The target is the arsenite efflux transporter metallochaperone ArsD from Bacillaceae.

Target sequence: MPKIEIFDPALCCSTGVCGPDVDPELTRFAKLHVELQRAGVDASRYNLSQEPGPFVENPEVGAIINEDLSLLPLTAIDGKVVKKGAYPTEAELMDWLQLDEGALRPKQPKNAINLL

Starting antibody Fv, heavy chain (H:) and light chain (L:), each numbered sequentially along the chain: VH: EVQLVESGAEVKKPGASVKVSCKASGYTFTNKMLHWVRQAPGQRLEWMGWIIPHDGSTKYSQKFQDRVTITRDTSASTAYMELSSLRSEDTAIYYCARAELLENSSSGKYSMFALVYWGQGTLVTVSS VL: QSALTQPASVSGSPGQSITISCTGTSSDIGRSNYVSWFQQHPGKAPKLMLYDVSYRASGVSSRFSGSKSGNTASLTISGLQAEDEADYYCSSITAPLIPVFGGGTKLTVL

The two are predicted to dock like this:
Amino acid sequence: MPKIEIFDPALCCSTGVCGPDVDPELTRFAKLHVELQRAGVDASRYNLSQEPGPFVENPEVGAIINEDLSLLPLTAIDGKVVKKGAYPTEAELMDWLQLDEGALRPKQPKNAINLL
Amino acid sequence: EVQLVESGAEVKKPGASVKVSCKASGYTFTNKMLHWVRQAPGQRLEWMGWIIPHDGSTKYSQKFQDRVTITRDTSASTAYMELSSLRSEDTAIYYCARAELLENSSSGKYSMFALVYWGQGTLVTVSS
Amino acid sequence: QSALTQPASVSGSPGQSITISCTGTSSDIGRSNYVSWFQQHPGKAPKLMLYDVSYRASGVSSRFSGSKSGNTASLTISGLQAEDEADYYCSSITAPLIPVFGGGTKLTVL
Repeated sequence: MPKIEIFDPALCCSTGVCGPDVDPELTRFAKLHVELQRAGVDASRYNLSQEPGPFVENPEVGAIINEDLSLLPLTAIDGKVVKKGAYPTEAELMDWLQLDEGALRPKQPKNAINLL
Repeated sequence: EVQLVESGAEVKKPGASVKVSCKASGYTFTNKMLHWVRQAPGQRLEWMGWIIPHDGSTKYSQKFQDRVTITRDTSASTAYMELSSLRSEDTAIYYCARAELLENSSSGKYSMFALVYWGQGTLVTVSS
Repeated sequence: QSALTQPASVSGSPGQSITISCTGTSSDIGRSNYVSWFQQHPGKAPKLMLYDVSYRASGVSSRFSGSKSGNTASLTISGLQAEDEADYYCSSITAPLIPVFGGGTKLTVL
């Protein structure tokens, strides 16, 4: 299974709820990131101001941000940048990671219904 | 050619504010990170803060965070550093500097951001 | 903000080698290889000489070299020349993207 890496800008709030306003795009992707991890995907997320090391350790990412920081966020699959300037959609994640339909949907816990 | 041109020298009284400008040319202003660093006469370099002009995100030195504001005008390709409640010890040369990733040729990776391009410096004198 | 420790001054004769030390802690110099050196002539802005401990910036003479051991970084200038007379500053980081500077070393060429 491919590794996915998300390179966030410095001002990014990874939860989407870090100020007076909720950012729907950040909230949307934060949920997908949790589902990637639940599906067993090797998924990592880095913030430029907190974790600049991964940004400079990947030569392609380093070259992109050295030329134009405004191209963050970046998405890489197995170290190769596949998207710039926006977070992945669910469809893109399923395509890049070869996931089946519904793999990123939260499952209703079987026992949760029975416990009601 | 990358250039950072700062505003002219300023003389201020204690308690006033100063706003130093840094006009960038030779590159796309919003693409690069800028730092502000000051140097009192005969003293060390002292980091004040950085800005990413694209989104306006900033980080300030703990020493200055209550008195410094770093801003930018993207249409003018200009960053600003404003220091309020001036004291005599704020007499210094104020530099803007562009952070840069430099390629590490032995590894093929990039460096952490280094301060490669500097403005000429702006002398701010605070005296009564 | 924390400061890195440098000797206040060093001196050497033309043609000699000199070394300037820069001592920090496990939280800065000991944390990573993000160590830079700047040269500053009177009335001029700092000039980047070395980055990542030992890598020379574009156009910098091979007479300038750098190393690090534990919490101490070193700048060595071989074949000392009159134009090398300047102030020298080391820098590192204490947190991501937050530089810290040394107190500076005045190099005198006798």

Every complex here is a computed model, and every verdict on binding comes from scoring its predicted interface, not from an experiment.

What does the substitution L:I93L do to the starting design, which serves as the first incumbent? The residue sits in CDR-L3, and its isoleucine has no lasting contact with the target. L:I93L is predicted to improve binding, so it is carried forward. The leucine makes no lasting contact either; the visible change is elsewhere, where H:M112 now also packs against the target's V56. Both side chains are greasy and equal in size, differing only in branching, so the benefit is probably indirect, through small shifts within the binder.

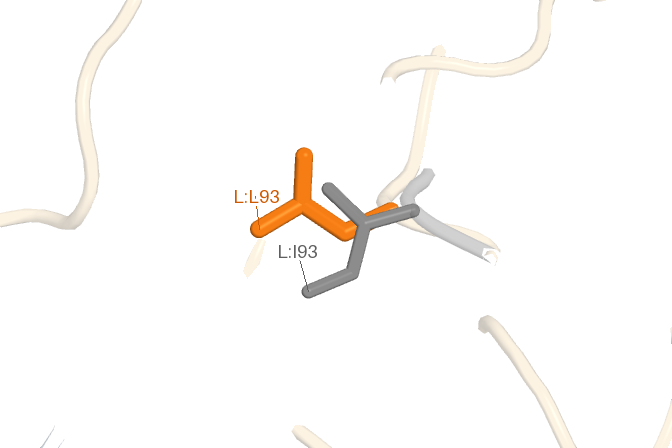
Close-up of L:I93L, with the old side chain in gray and the new one in orange; target residues would be blue, but none is close enough to be drawn. Each close-up shows one of several predicted models, with close polar atoms joined by dashes; the text counts only contacts that most of the models share.

What follows from combining H:Y110F and H:S111A in CDR-H3 with L:P96S in CDR-L3? In the incumbent, H:Y110 packs against the target's G62 and A63, H:S111 makes only slight contact with V56, and L:P96 rests on Q50 and P52. Together the three bring a large predicted loss, and the incumbent stays. The phenylalanine keeps its packing and adds N66, while L:S96 hydrogen-bonds to the backbone of S49 but no longer covers Q50 and P52. H:M112 also loses P52. New hydrogen bonds may not repay lost nonpolar contact, though the trial cannot say which substitution does the harm.

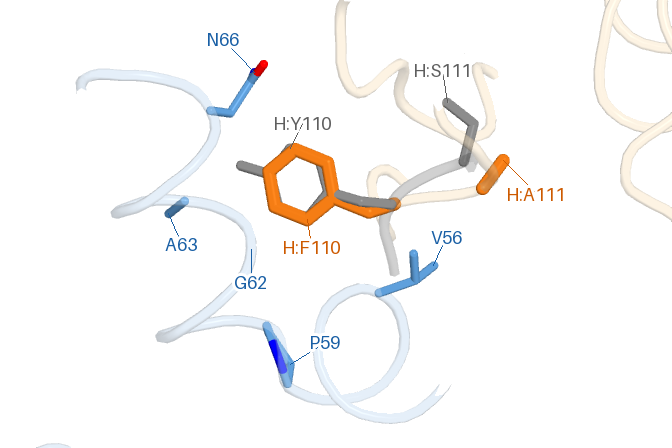
Close-up of H:Y110F and H:S111A beside the target's V56, P59, G62, A63 and N66.

Can the interface take H:F113S, L:Y34D and L:L97F at once? H:F113 lightly touches the target's L48 and L69, L:Y34 lightly touches V56, and L:L97 packs against L48, S49 and P52. The set is predicted to impair binding severely, and it is dropped. None of the three new residues can be placed reliably in the model, so their contacts explain nothing. One plausible reason is that serine and aspartate replace aromatic rings beside nonpolar target residues, but the share of each substitution stays unknown.

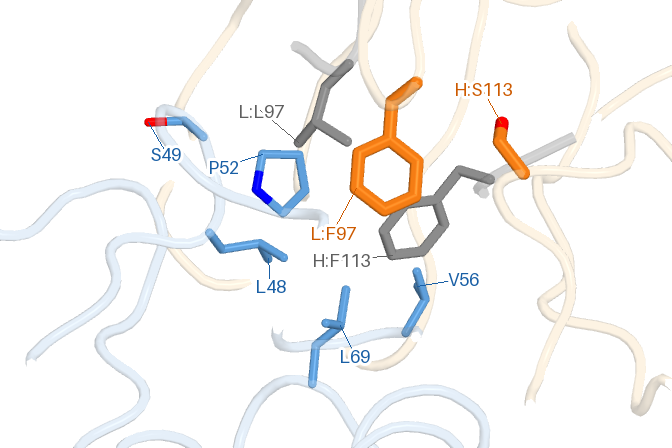
Close-up of L:L97F and H:F113S near the target's L48, S49, P52, V56 and L69.

Would a tyrosine serve in place of the leucine at the heart of CDR-H3, H:L101Y? H:L101 packs against the target's V56, G62, I65 and N66, and its own backbone hydrogen-bonds to N66. This lone substitution gives a large predicted loss, so the leucine stays. The model offers no dependable position for the tyrosine, and its contacts cannot be read. Tyrosine is bulkier than leucine and carries a polar hydroxyl, so it is likely a poor match for a site that leucine fills among largely nonpolar neighbors.

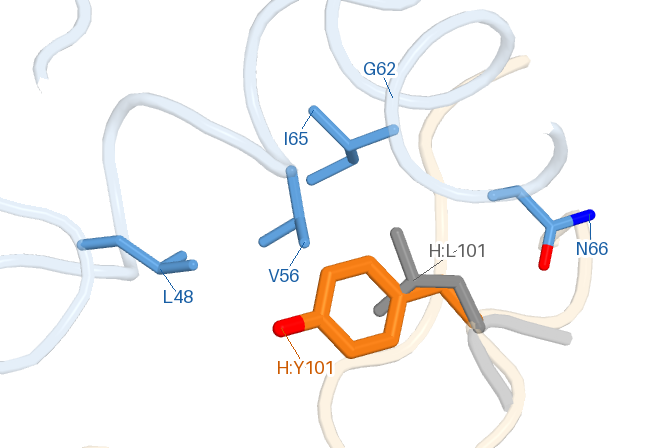
Close-up of H:L101Y by the target's L48, V56, G62, I65 and N66.

How does a lysine compare with the histidine in CDR-H2, H:H54K? The histidine packs against the target's S70. Binding is predicted to be greatly impaired, and the incumbent is unchanged. Yet the lysine still packs against S70. What disappears lies nearby: H:D55 no longer rests on L11, and H:L101 no longer reaches V56. Lysine is longer, more flexible and positively charged, which may disturb its surroundings, but the contacts at the position itself do not account for so large a drop.

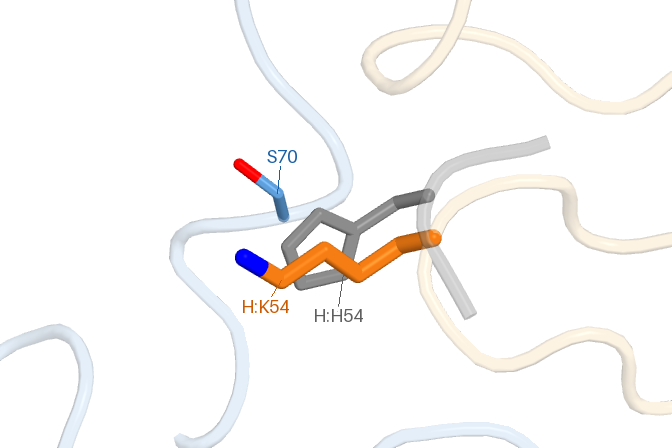
Close-up of H:H54K against the target's S70.

What if H:N31K in CDR-H1 is paired with L:Y55N in CDR-L2? H:N31 hydrogen-bonds through its side chain to the backbone of the target's E67, packs against D68, and shares a backbone-to-backbone hydrogen bond with L69. L:Y55 has no lasting contact. The pair is predicted to improve binding, and both substitutions join the incumbent. H:K31 gives up the hydrogen bond to E67 but keeps D68 and L69; L:N55 still touches nothing steadily. A positive lysine near the acidic E67 and D68 should be attracted by charge, a likely reason for the gain, although the two changes are not tested apart.

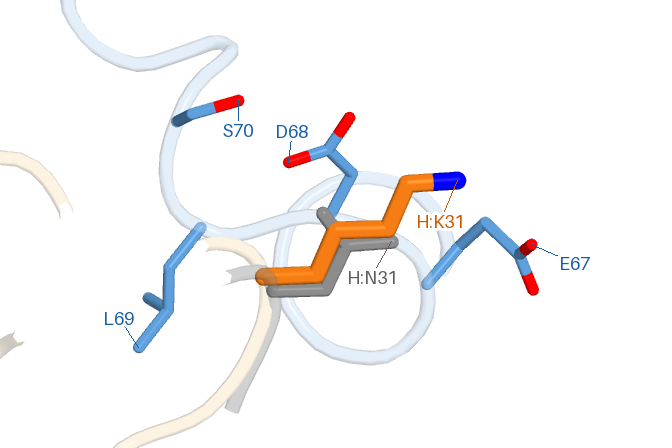
Close-up of H:N31K near the target's E67, D68, L69 and S70.

Can CDR-H2 accept H:W50Y together with H:I52E? H:W50 packs against the target's A10 and S49, while H:I52 makes slight contact with A10 and L48. The double substitution carries a large predicted loss and is not kept. H:Y50 now only grazes A10 and L11, and H:E52 only grazes A10, L11 and L69. H:S57, H:K109 and L:P96 each pick up a contact, but H:L101 loses V56 and L:L97 loses P52. The tyrosine offers less surface than tryptophan, and the glutamate puts a negative charge beside nonpolar residues; either could be to blame.

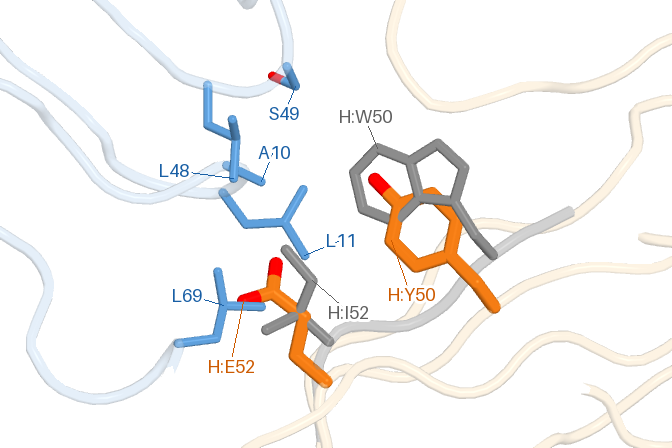
Close-up of H:W50Y and H:I52E around the target's A10, L11, L48, S49 and L69.

What do H:D55L in CDR-H2 and H:Y110H in CDR-H3 do together? H:D55 lightly touches the target's P9, and H:Y110 packs against V56, G62, A63 and N66. The outcome is a large predicted loss, and the incumbent holds. H:L55 packs more fully against P9. H:H110 keeps V56, G62 and A63 and gains a backbone-to-backbone hydrogen bond with V56, but it lets go of N66. Histidine's ring is smaller and more polar than tyrosine's, which may weaken this patch; the leucine's part in the loss cannot be separated.

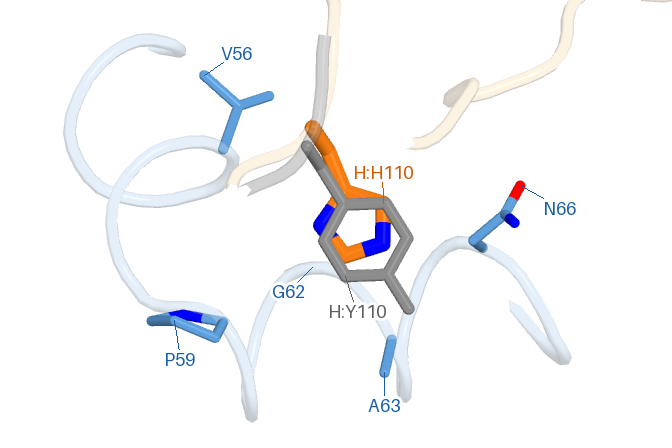
Close-up of H:Y110H with the target's V56, P59, G62, A63 and N66.

Is there room for H:K32R in CDR-H1 alongside H:M112L and H:F113T in CDR-H3? The side chain of H:K32 hydrogen-bonds to the backbone of the target's N66, H:M112 packs against P52 and V56, and H:F113 lightly touches L48 and L69. The trio is predicted to impair binding badly, and none of it is retained. H:R32 bonds to the backbone of both N66 and E67, and H:L112 matches the methionine's contacts, but H:T113 has no lasting contact and H:L101 loses G62. Losing the aromatic ring at 113 is one plausible cause among three.

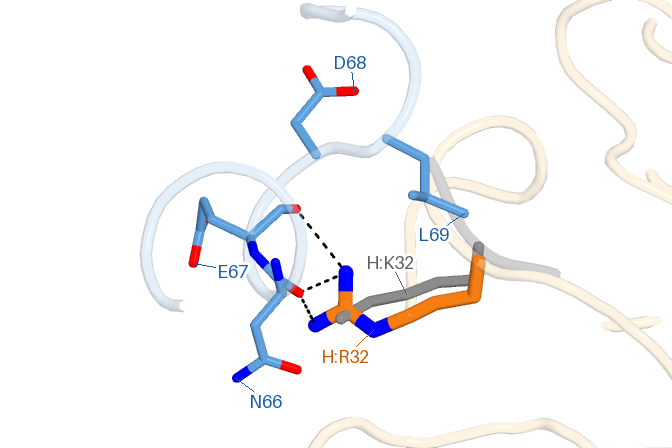
Close-up of H:K32R near the target's N66, E67, D68 and L69.

Do smaller or differently shaped greasy side chains work in H:M112L, H:F113L and L:L97V? H:M112 packs against the target's P52 and V56, H:F113 skims L48 and L69, and L:L97 packs against L48 and P52. The combination brings another large predicted loss, leaving the incumbent in place. H:L112 keeps both contacts, H:L113 has no lasting one, and L:V97 holds P52 but not L48. H:L101 also loses V56 and G62. Valine is shorter than leucine, which fits the loss of L48, but the three effects remain tangled.

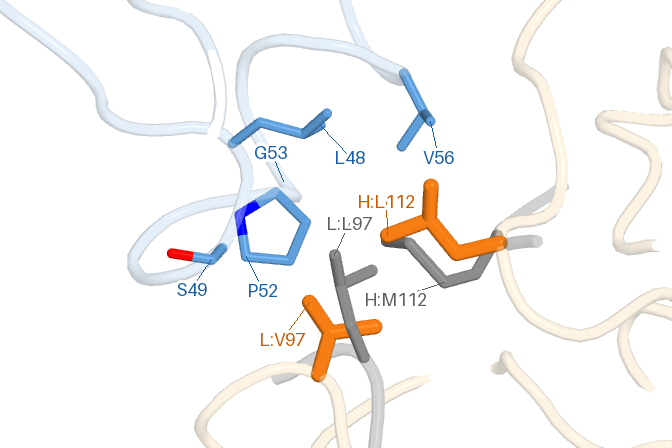
Close-up of H:M112L and L:L97V against the target's L48, S49, P52, G53 and V56.

What does valine do on its own at the same CDR-H3 position, H:F113V? The phenylalanine makes only slight contact with the target's L48 and L69. Even so, this single substitution is predicted to impair binding by a wide margin, and H:F113 remains. The valine has no lasting contact, and H:L101 again loses G62. Since valine is nonpolar too, greasiness alone seems not to be enough; the size and aromatic ring of phenylalanine probably matter here.

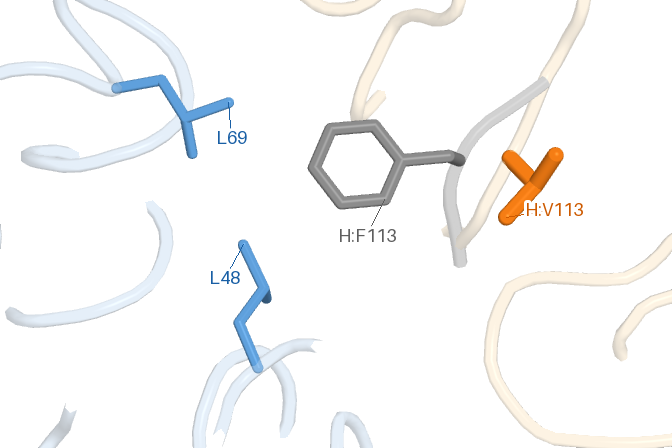
Close-up of H:F113V beside the target's L48 and L69.

How does the incumbent respond to H:T30N in CDR-H1, H:S57R in CDR-H2 and H:L101M in CDR-H3? H:T30 grazes the target's S70, H:S57 grazes A10, and H:L101 packs against V56, G62, I65 and N66 with a backbone hydrogen bond to N66. Predicted binding suffers a large loss, and all three are discarded. H:N30 still grazes S70, and H:R57 touches P9, A10 and L11 only lightly. H:M101 keeps I65, N66 and the hydrogen bond but drops V56 and G62. Methionine's more flexible chain may fill this spot less well, though the other two changes could contribute.

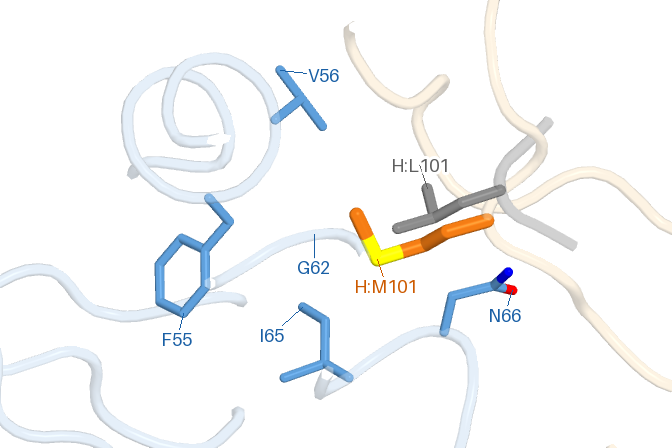
Close-up of H:L101M with the target's F55, V56, G62, I65 and N66.

And if H:K32R is made alone? The lysine's side chain hydrogen-bonds to the backbone of the target's N66. The arginine by itself still gives a large predicted loss, so H:K32 stays. On paper it does more: it hydrogen-bonds to the backbone of N66 and E67 and packs against E67. The contacts therefore do not explain the result. Arginine keeps the positive charge but is bulkier, and that extra bulk may carry a cost the contacts do not show.

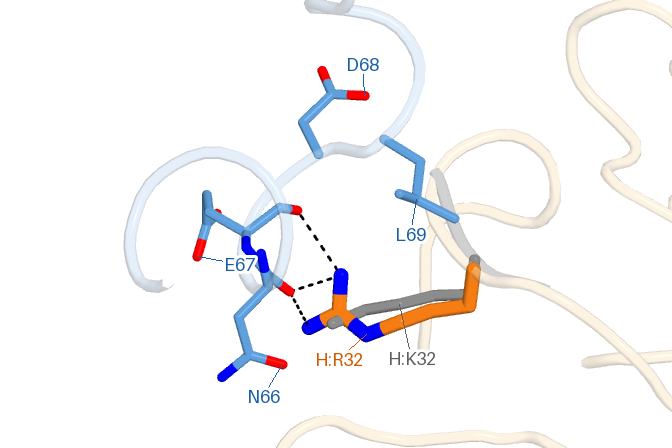
Close-up of H:K32R on its own by the target's N66, E67, D68 and L69.

What comes of H:S57T in CDR-H2, H:E100D in CDR-H3 and L:S32H in CDR-L1? H:S57 lightly touches the target's A10, H:E100 lightly touches N66, and L:S32 has no lasting contact. The three together are predicted to improve binding, and all are carried forward. H:T57 now packs against A10, while H:D100 and L:H32 behave much as their predecessors did; H:I52 also settles against L69. Threonine's extra methyl group suits a small nonpolar neighbor such as alanine, a reasonable but unisolated explanation.

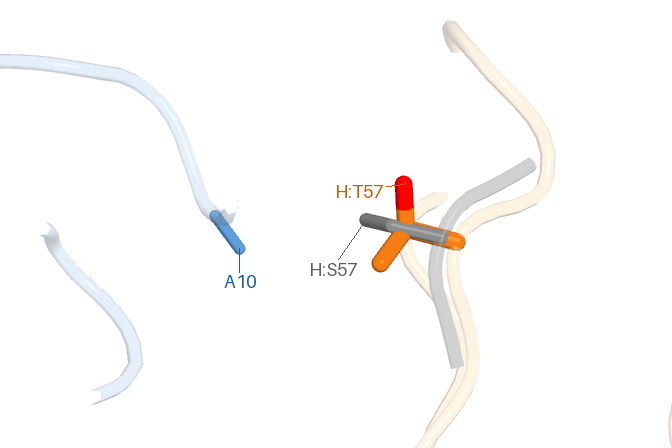
Close-up of H:S57T against the target's A10.

Does a larger, aromatic side chain suit CDR-H2 in H:I52F? The isoleucine packs against the target's L69. The phenylalanine packs against both L69 and S70, yet there is a large predicted loss, and the incumbent keeps its isoleucine. Other contacts appear, including H:M33 with L69, but H:W50 comes away from S49 and L:L97 from P52. The bigger ring probably crowds the site and unsettles its neighbors.

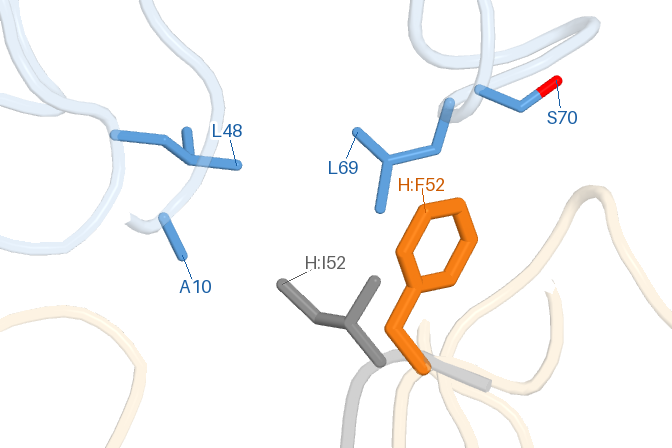
Close-up of H:I52F near the target's A10, L48, L69 and S70.

Is the hydroxyl of H:Y110 dispensable when H:Y110F is joined by H:S111H? H:Y110 packs against the target's G62, A63 and N66, and H:S111 lightly touches V56. The pair is predicted to impair binding, though less severely than a large loss, and it is not adopted. Both new residues make the same contacts as the old ones, so contacts give no explanation. The missing hydroxyl or the bulkier histidine could each be responsible.

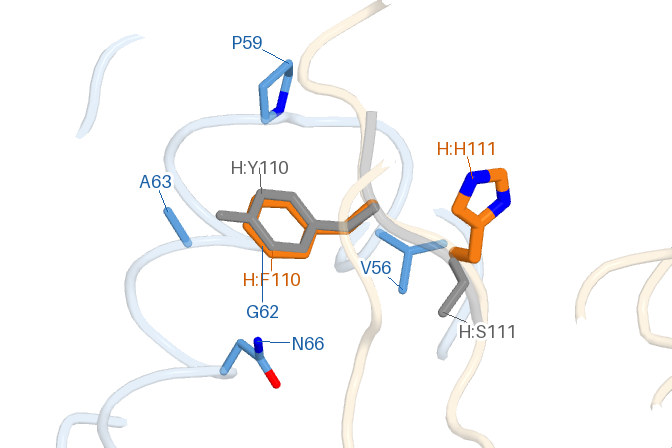
Close-up of H:Y110F and H:S111H by the target's V56, P59, G62, A63 and N66.

The overall best is thus the incumbent that carries L:I93L, H:N31K, L:Y55N, H:S57T, H:E100D and L:S32H, with a large predicted gain over the start.

Best design, heavy and light chains: VH: EVQLVESGAEVKKPGASVKVSCKASGYTFTKKMLHWVRQAPGQRLEWMGWIIPHDGTTKYSQKFQDRVTITRDTSASTAYMELSSLRSEDTAIYYCARADLLENSSSGKYSMFALVYWGQGTLVTVSS VL: QSALTQPASVSGSPGQSITISCTGTSSDIGRHNYVSWFQQHPGKAPKLMLYDVSNRASGVSSRFSGSKSGNTASLTISGLQAEDEADYYCSSLTAPLIPVFGGGTKLTVL

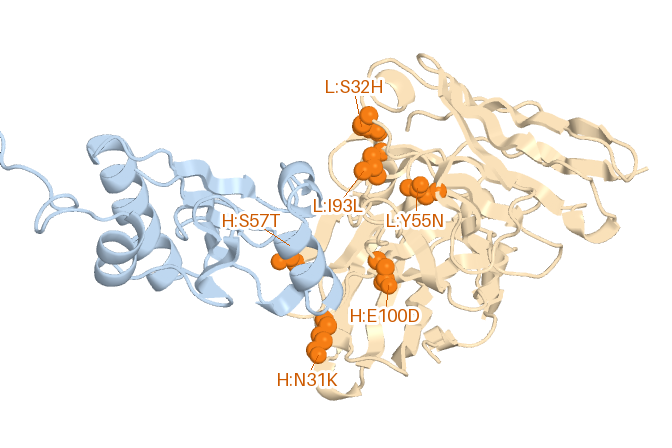
The whole complex, with the target in pale blue, the binder in pale orange, and the side chains that differ from the start shown as orange spheres.

What, then, does this target want from a binder? The predictions favor a mostly nonpolar core framed by a few polar and charged contacts. At its center they favor leucine at H:101, against the target's V56, G62, I65 and N66: tyrosine alone costs a great deal, and methionine fares badly in company. Phenylalanine at H:113 looks just as important despite its slight contacts, since valine alone fails, and serine, threonine and leucine all appear in losing sets. Tyrosine at H:110 is the safer choice over G62, A63 and N66, but neither phenylalanine nor histidine is tested there alone.

In CDR-H2, the predictions favor a medium-sized, branched greasy side chain at H:52, facing L69; phenylalanine alone is costly, and glutamate loses alongside a second change. Histidine at H:54 is preferred to lysine. Tryptophan at H:50 and a small threonine at H:57, near S49 and A10, also look sensible, with less certainty.

Toward the acidic E67 and D68, lysine is favored at H:32, where arginine loses even alone, and probably at H:31. In the light chain, proline at L:96 and leucine at L:97 cover Q50, P52 and L48, though their replacements are only tried in groups.

The main thing to avoid is judging a substitution by its own contacts: several keep or add contacts and still lose. Swaps that disturb the packed core deserve caution, while modest changes at its edge, or away from the target, are where the predicted gains appear.